# Swapping nanobody residues against an RsbU N-terminal domain protein

The target was the phosphoserine phosphatase RsbU N-terminal domain-containing protein from Actinomycetes.

Target sequence: MTRLEDLLRDYRAAFLRYLPQRSEAALALGYQLGRNAIDDRVSLLNLVGVHHRVLAEVLAGAPEQDIPSITAAASDFLVEVLSTFDMAHRSVHDRPAPFPMHE

Starting nanobody, numbered sequentially rather than by an antibody scheme: EVQLVESGGGLVQPGGSLTLSCAASGFTSSILHMAWYRQAPGKKRELVAGVFSSGSTFYMDSVKGRFTISRDNAKNSVYLQMNSLRAEDTAVYYCAALVSNGGFSEYWGQGTLVTVSS

Predicted starting complex, target first:
């Protein structure tokens, strides 16, 4: 069982729970997915690929009237998942200069 | 009002088989997804198998080749055929449906216990 296949399983489960709830608790599952992906050294591109695959699964056969709502939910969920990568990226690359405190 | 009723759980020896059934009633809207989840004592509920409205199915890795999900649209039912059962499959199994009805609603059954023990 691969790390990517584990991520796909967990992403699918969390997103399917998020759609009907749209809650902070369900979004926390998305945040945890991002944390786990960093810990497991899953690349950002693989994570986005998992998102796209899960979204395609949900959209296939969905009534046309639901497509905007599913897509909006998917966008909000992805932002939550990616928030951990943004924080990790900033902690590595965004080191403030100690100017105001030293001058 | 949508209702999901599971049946088919029980005690079975390792290597045995069970078929779980979930009958959905009271809905007139699109069912986007039907799935089986399970929760073992002291563990979080996990997605075991599911079927999307497209007919596409998926399974968690540990049950692939042993479990088969199927859906009977005429009876509004979903089934989980479980073969080659192992002790680690012991759990309460829940049926869930994701329904479109002007928004998205998640419905859960009451759960049915599967015990795999010598």
């Amino acid at each position: 069982m691969t790390r990517l296949e584990d991520l796909l399983r967990d992403y699918r489960a969390a997103f399917l729970r998020y759609l009907p709830q749209r809650s902070e608790a369900a979004l926390a599952l998305g945040y945890q997915l991002g944390r786990n992906a960093i810990d497991d050294r899953v690349s950002l591109l693989n994570l986005v690929g998992v998102h796209h695959r899960v979204l395609a699964e949900v959209l296939a056969g969905a009534p046309e009237q639901d497509i905007p709502s599913i897509t909006a939910a998917a966008s909000d969920f992805l932002v939550e998942v990616l928030s951990t990568f943004d924080m990790a990226h900033r902690s590595v690359h965004d080191r403030p200069a100690p100017f105001p405190m030293h001058e | 009002e949508v209702q999901l009723v599971e049946s088919g759980g029980g005690l079975v020896q390792p290597g045995g088989s069970l078929t779980l059934s979930c009958a959905a009633s009271g809905f007139t809207s699109s069912i986007l997804h039907m799935a089986w989840y399970r929760q073992a004592p002291g563990k979080k509920r996990e997605l075991v198998a599911g079927v999307f409205s497209s007919g596409s199915t998926f399974y968690m890795d540990s049950v692939k080749g042993r479990f088969t999900i199927s859906r009977d649209n005429a009876k509004n039912s979903v089934y989980l055929q479980m073969n080659s059962l192992r002790a680690e499959d012991t759990a309460v199994y829940y049926c869930a449906a994701l329904v479109s009805n002007g928004g998205f609603s998640e419905y859960w059954g009451q759960g049915t216990l599967v015990t795999v023990s010598s």

All structures and outcomes here were computed, not measured.

## H to Y at position 33

Built from the starting design, the first incumbent, the Y33 variant was predicted to be the weaker binder. H33 in CDR1 had rested against target L16. The larger tyrosine yielded no reliable pose, so the cause remained unclear.

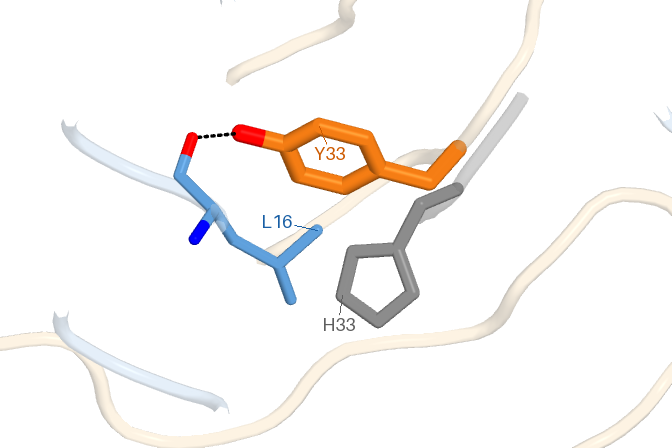
H to Y at position 33 beside target L16, with the old side chain gray, the new one orange and the target blue. Dashes in these pictures mark polar contacts in a single prediction; the text goes by what most predictions agree on, which may be fewer bonds.

## F to M at position 58, L to F at position 98

For M58 with F98, the prediction was weaker binding than the incumbent's. F58 in CDR2 had touched target R12 and L16, and L98 in CDR3 had met target L19 and P20. Both swaps stayed hydrophobic, suggesting a shape problem, but there was no trustworthy pose to check.

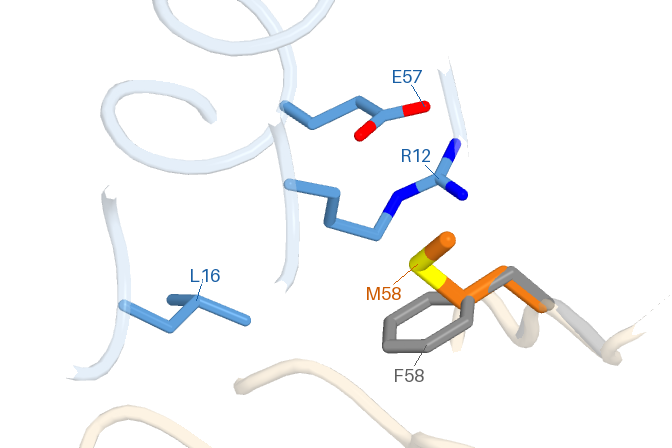
F to M at position 58, overlaid on the earlier pose near target R12, L16 and E57.

## H to Y at position 33, S to A at position 53

Y33 with A53 seemed to leave predicted affinity intact, so neither was kept. Y33 still touched target L16. Lacking serine's hydroxyl, A53 traded a hydrogen bond to the target G61 backbone for packing. Binder F52 gained contacts with target R12 and L16, and binder D61 formed a salt bridge with target R9. Alanine apparently offset the tyrosine's cost.

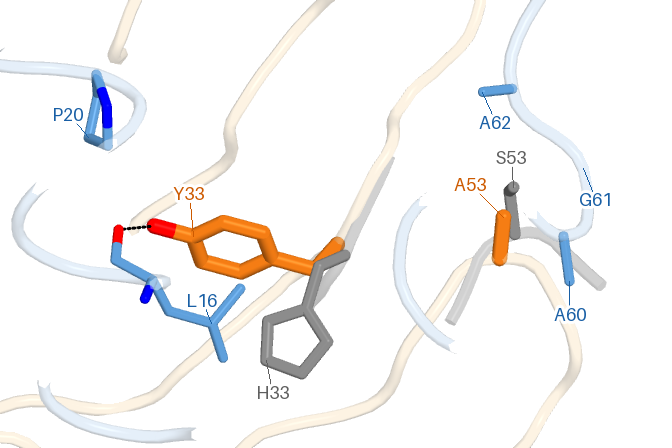
H to Y at position 33 and S to A at position 53, with target L16 and G61.

## F to N at position 52, F to K at position 58

The N52/K58 variant was predicted to bind far more weakly than the incumbent. Binder F52 had covered target E57 and V58, so two CDR2 packing rings went at once. Lysine may also have been repelled by target R12, although the complex was too uncertain to tell.

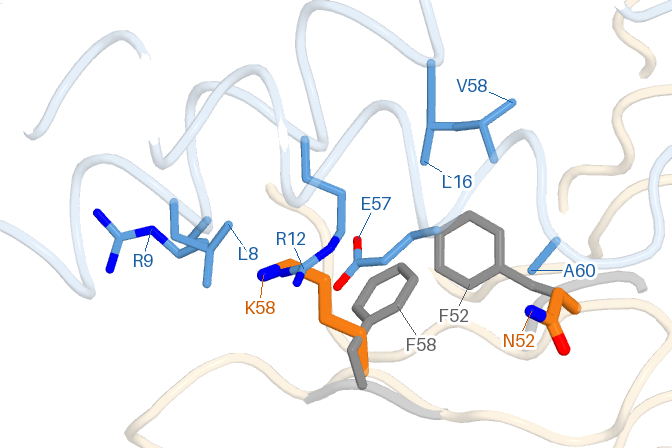
F to N at position 52 and F to K at position 58, overlaid on the earlier pose near target R12, E57 and V58.

## F to L at position 104, E to R at position 106

With L104 and R106, computed binding weakened. In CDR3, F104 had spanned target L19, P20, D66, S69 and I70, while E106 had touched target P20 and formed a salt bridge with R17. Charge reversal was a plausible culprit, but no dependable pose emerged to support that.

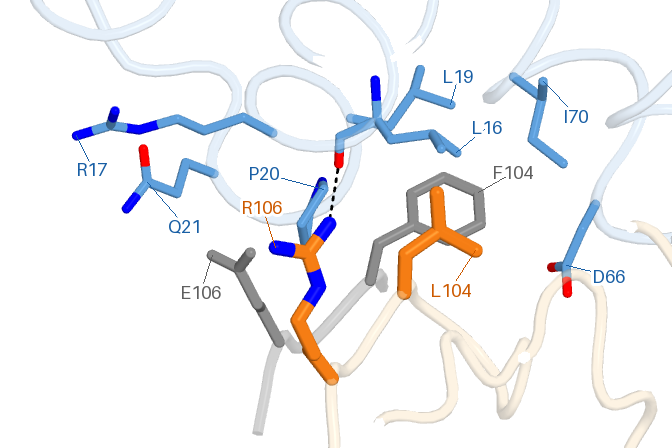
F to L at position 104 and E to R at position 106, with target R17, L19, P20 and I70.

## F to W at position 58, F to L at position 104

W58 with L104 appeared to preserve predicted affinity, and the incumbent stayed. W58 lay against target R9 and R12 instead of R12 and L16. L104 retained the target's hydrophobic L19, P20 and I70, which may have been enough. Binder S53 and S54 lost their contacts with target G61 and A60.

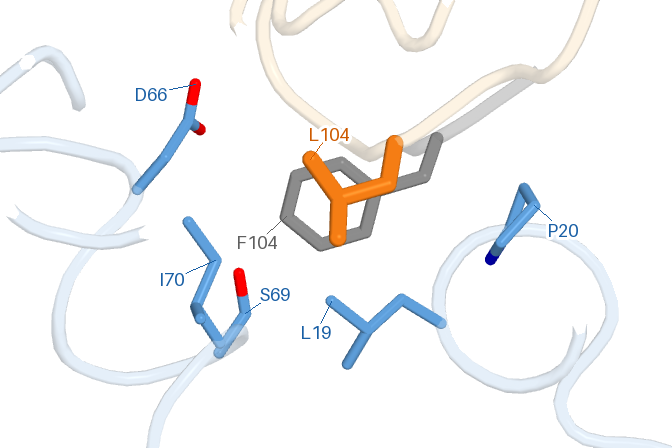
F to L at position 104, with target L19, P20 and I70.

## F to A at position 58, S to D at position 100

The A58/D100 variant was modelled as a weaker binder than the incumbent. Alanine removed the ring covering target R12 and L16. Binder S100 had hydrogen-bonded to target D66, where aspartate would bring like charges together. Either could have hurt, and the pose was unresolved.

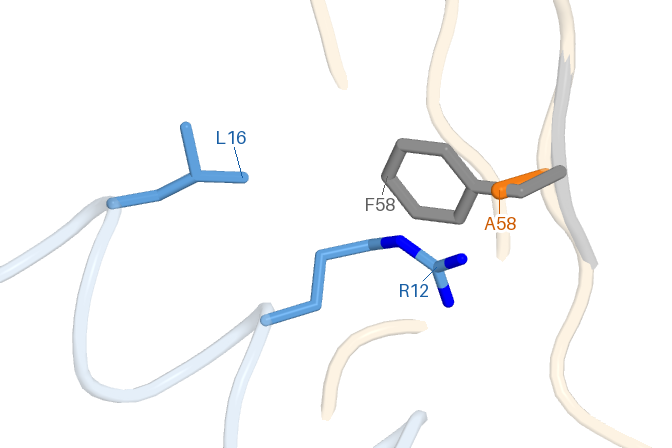
F to A at position 58, overlaid on the earlier pose near target R12 and L16.

## F to W at position 58, F to S at position 104

For W58 with S104, the prediction was weakened binding, without a reliable pose. W58 had been tolerated alongside L104, so the difference lay with serine. It was probably too small and polar to cover target L19, P20 and I70.

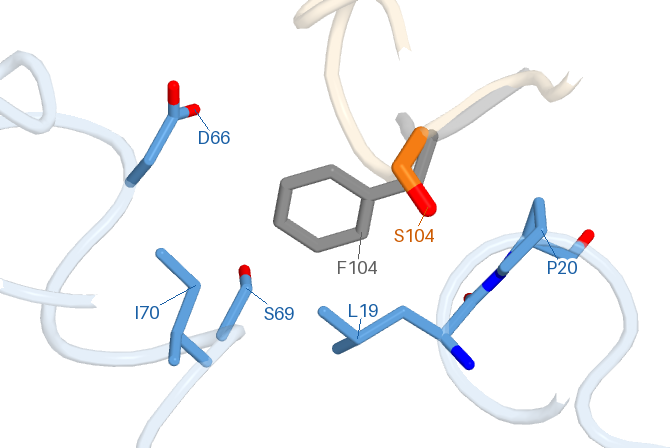
F to S at position 104, overlaid on the earlier pose near target L19, P20 and I70.

## F to R at position 52, S to Y at position 53

R52 with Y53 seemed to diminish predicted affinity sharply. Arginine put a charge where a ring had met target E57 and V58, and tyrosine added bulk where serine had bonded to the target G61 backbone. Lost packing or crowding was possible, but the binder could not be placed confidently.

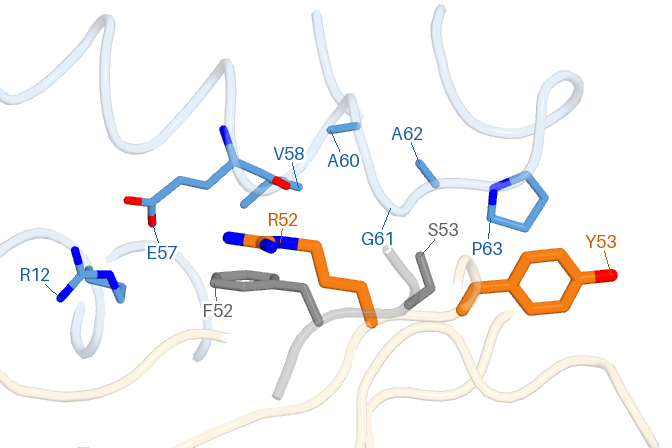
F to R at position 52 and S to Y at position 53, with target E57, V58 and G61.

## S to D at position 54, F to L at position 58

Against the incumbent, the D54/L58 variant was the weaker predicted binder. Binder S54 had touched target A60, a poor partner for a charge, and leucine offered target R12 and L16 less surface than phenylalanine. With no credible pose, both explanations remained guesses.

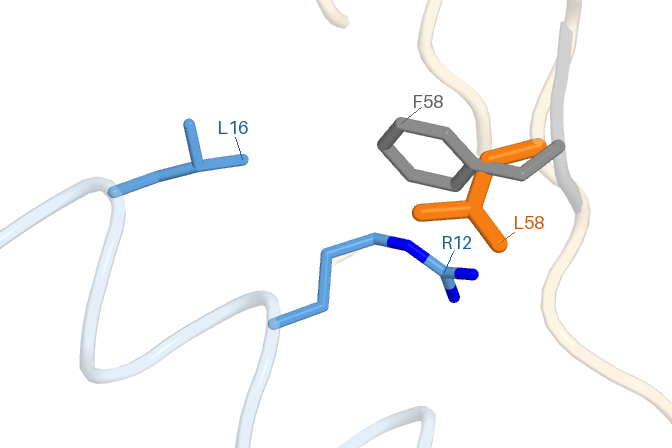
F to L at position 58, overlaid on the earlier pose near target R12 and L16.

## F to L at position 52, S to I at position 56

With L52 and I56, computed binding improved, and this variant became the incumbent. L52 touched target L16 and E57 rather than E57 and V58. I56 reached target E57, whereas serine had made no steady contact.

Binder F58 and D61 also engaged target R9, the latter through a salt bridge, and binder S100 met target P63. These gains apparently outweighed lost contacts with target A13, A60 and G61, though neither swap could be credited alone.

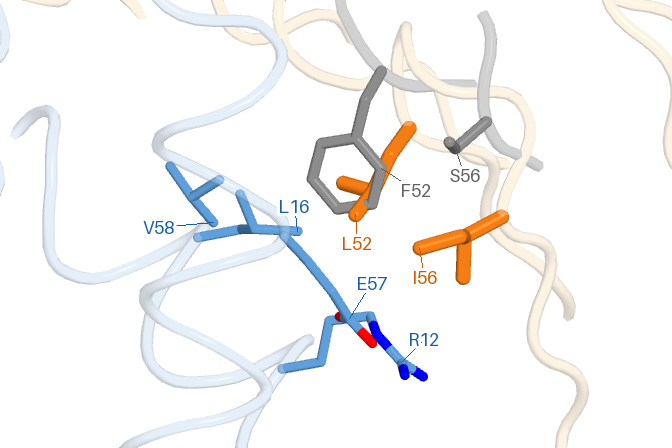
F to L at position 52 and S to I at position 56, with target L16, E57 and V58.

## S to N at position 100, N to H at position 101

N100 with H101 appeared to cut predicted affinity severely. Binder S100 and the N101 backbone had both hydrogen-bonded to target D66, and N101 also to target Q65. Larger side chains may have disrupted that geometry, but no dependable pose was obtained.

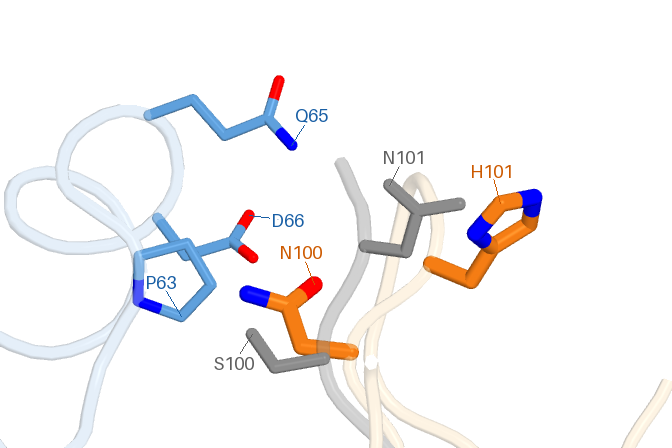
S to N at position 100 and N to H at position 101, overlaid on the earlier pose near target Q65 and D66.

## F to D at position 58

The D58 variant was predicted to bind more strongly than the incumbent and replaced it. Aspartate kept the ring's contacts with target R9 and R12 and added a salt bridge to R12. A negative charge seemed to suit these two helix arginines better than an aromatic face did.

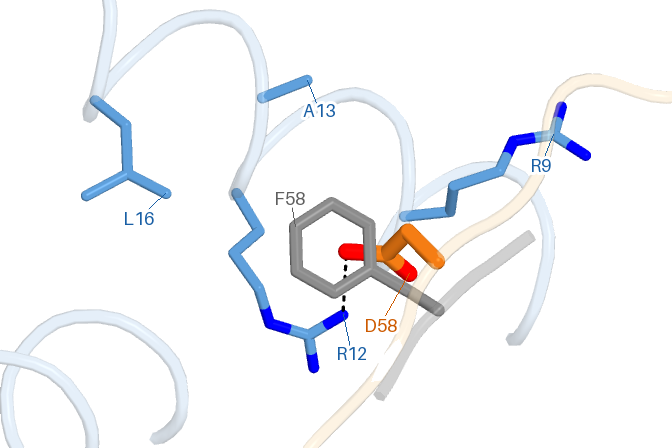
F to D at position 58, with target R9 and R12.

## G to K at position 103

For K103, the prediction was weaker binding. The backbone of binder G103 had hydrogen-bonded to target D66, whereas lysine held no steady contact. Other contacts were both gained and lost. Glycine can adopt backbone angles that other residues resist, and the CDR3 loop may have needed that freedom.

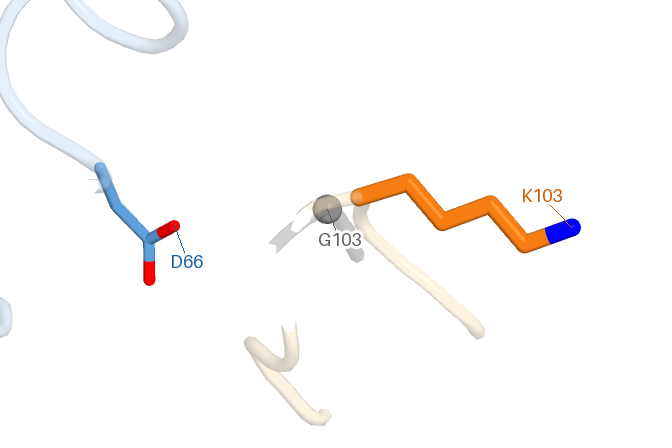
G to K at position 103, with target D66.

## D to E at position 58

E58 seemed to reduce predicted affinity greatly. Despite having the same charge, it only grazed target R9, R12, A13 and L16. The R12 salt bridge vanished, as did the one between binder E106 and target R17. One extra methylene apparently misplaced the carboxylate.

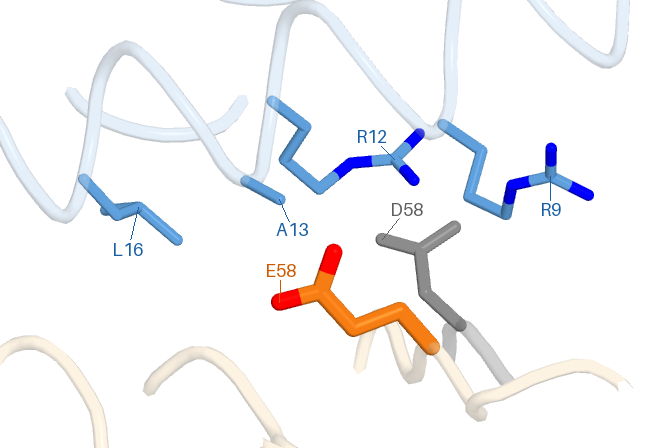
D to E at position 58, with target R9, R12, A13 and L16.

## D to Q at position 58, E to Y at position 106

The Q58/Y106 variant was modelled as a far weaker binder than the incumbent. Q58 hydrogen-bonded to the target R9 backbone, and Y106 lay against target L16, R17 and P20. However, the pose shifted and the salt bridges to target R12 and R17 disappeared, probably costing more than the new contacts supplied.

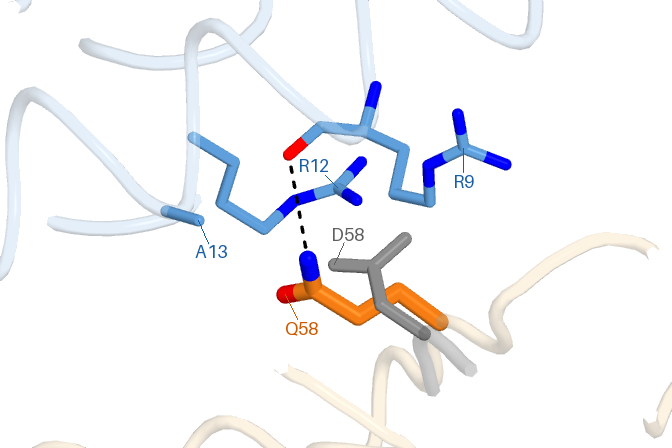
D to Q at position 58, with target R9, R12 and A13.

## S to Y at position 100, F to V at position 104

With Y100 and V104, computed binding improved, and both were carried forward. Y100 gave up serine's hydrogen bond to target D66 for one to the V58 backbone, while covering target G61, A62, P63 and I70. The smaller V104 kept target L19 and I70 but released P20 and D66.

Binder L32 moved from target G61 and A62 to L16 and V58, and binder N101 lost its backbone bond to target D66. Valine may have made room for tyrosine, but neither was tested alone.

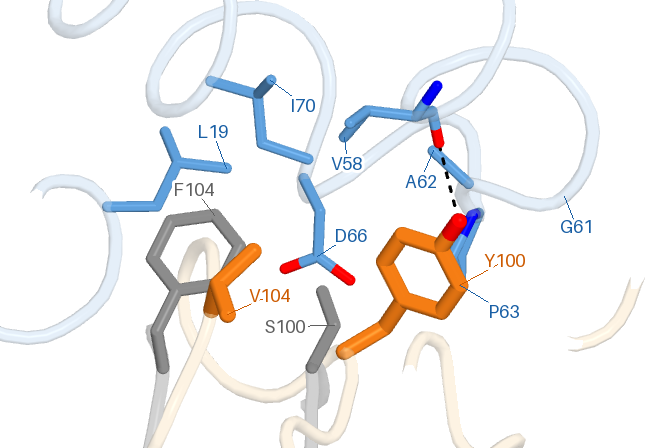
S to Y at position 100 and F to V at position 104, with target L19, V58, P63 and I70.

## Y to M at position 59, Y to R at position 100

M59 with R100 appeared to lower predicted affinity drastically, leaving no reliable pose. Binder Y59 had only brushed target R9, whereas Y100 had supplied broad packing and a hydrogen bond. Losing Y100 was the likelier cause, though the pairing left that unproven.

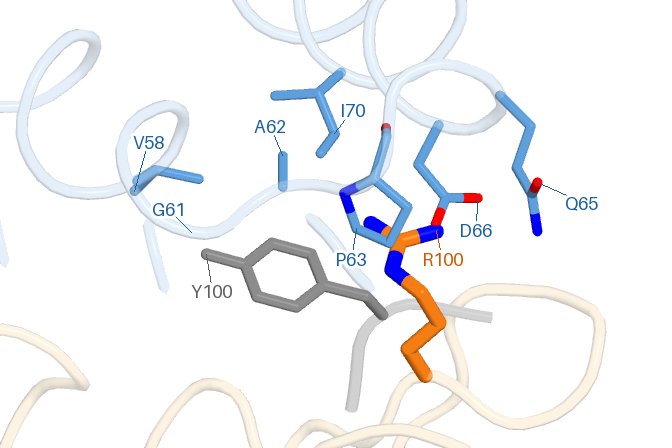
Y to R at position 100, overlaid on the earlier pose near target V58, P63 and I70.

## The final design and what the predictions favored

The best design carried L52, I56, D58, Y100 and V104. It was predicted to bind far better than the start, with a confidently modelled interface.

Final sequence: EVQLVESGGGLVQPGGSLTLSCAASGFTSSILHMAWYRQAPGKKRELVAGVLSSGITDYMDSVKGRFTISRDNAKNSVYLQMNSLRAEDTAVYYCAALVYNGGVSEYWGQGTLVTVSS

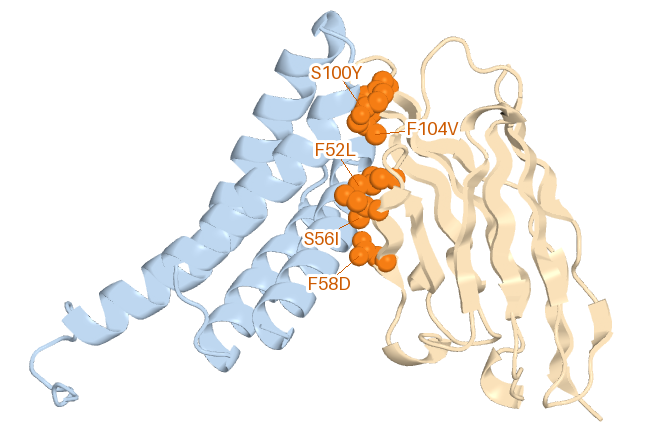
The final complex, with the target pale blue, the binder pale orange and the changed side chains as orange spheres.

Around CDR2, the predictions favored a short acid at binder position 58 facing target R12, with framework D61 pairing with target R9. They also favored aliphatic residues at 52 and 56 against target L16 and E57. Binder L32, H33 and L98 completed the packing around L16.

In CDR3, they favored tyrosine at 100, bonded to the target V58 backbone, together with a hydrophobic residue at 104 over target L19 and I70. Glycines at 102 and 103 held target D66 through their backbones. Binder E106 touched target P20, although its earlier salt bridge was absent from the final model.

The clearest things to avoid were glutamate at 58, lysine at 103, serine at 104 and tyrosine alone at 33. Polar or charged residues at 52, replacing E106, and aspartate, asparagine or arginine at 100 also fared poorly, but only in paired swaps, so those warnings were less certain.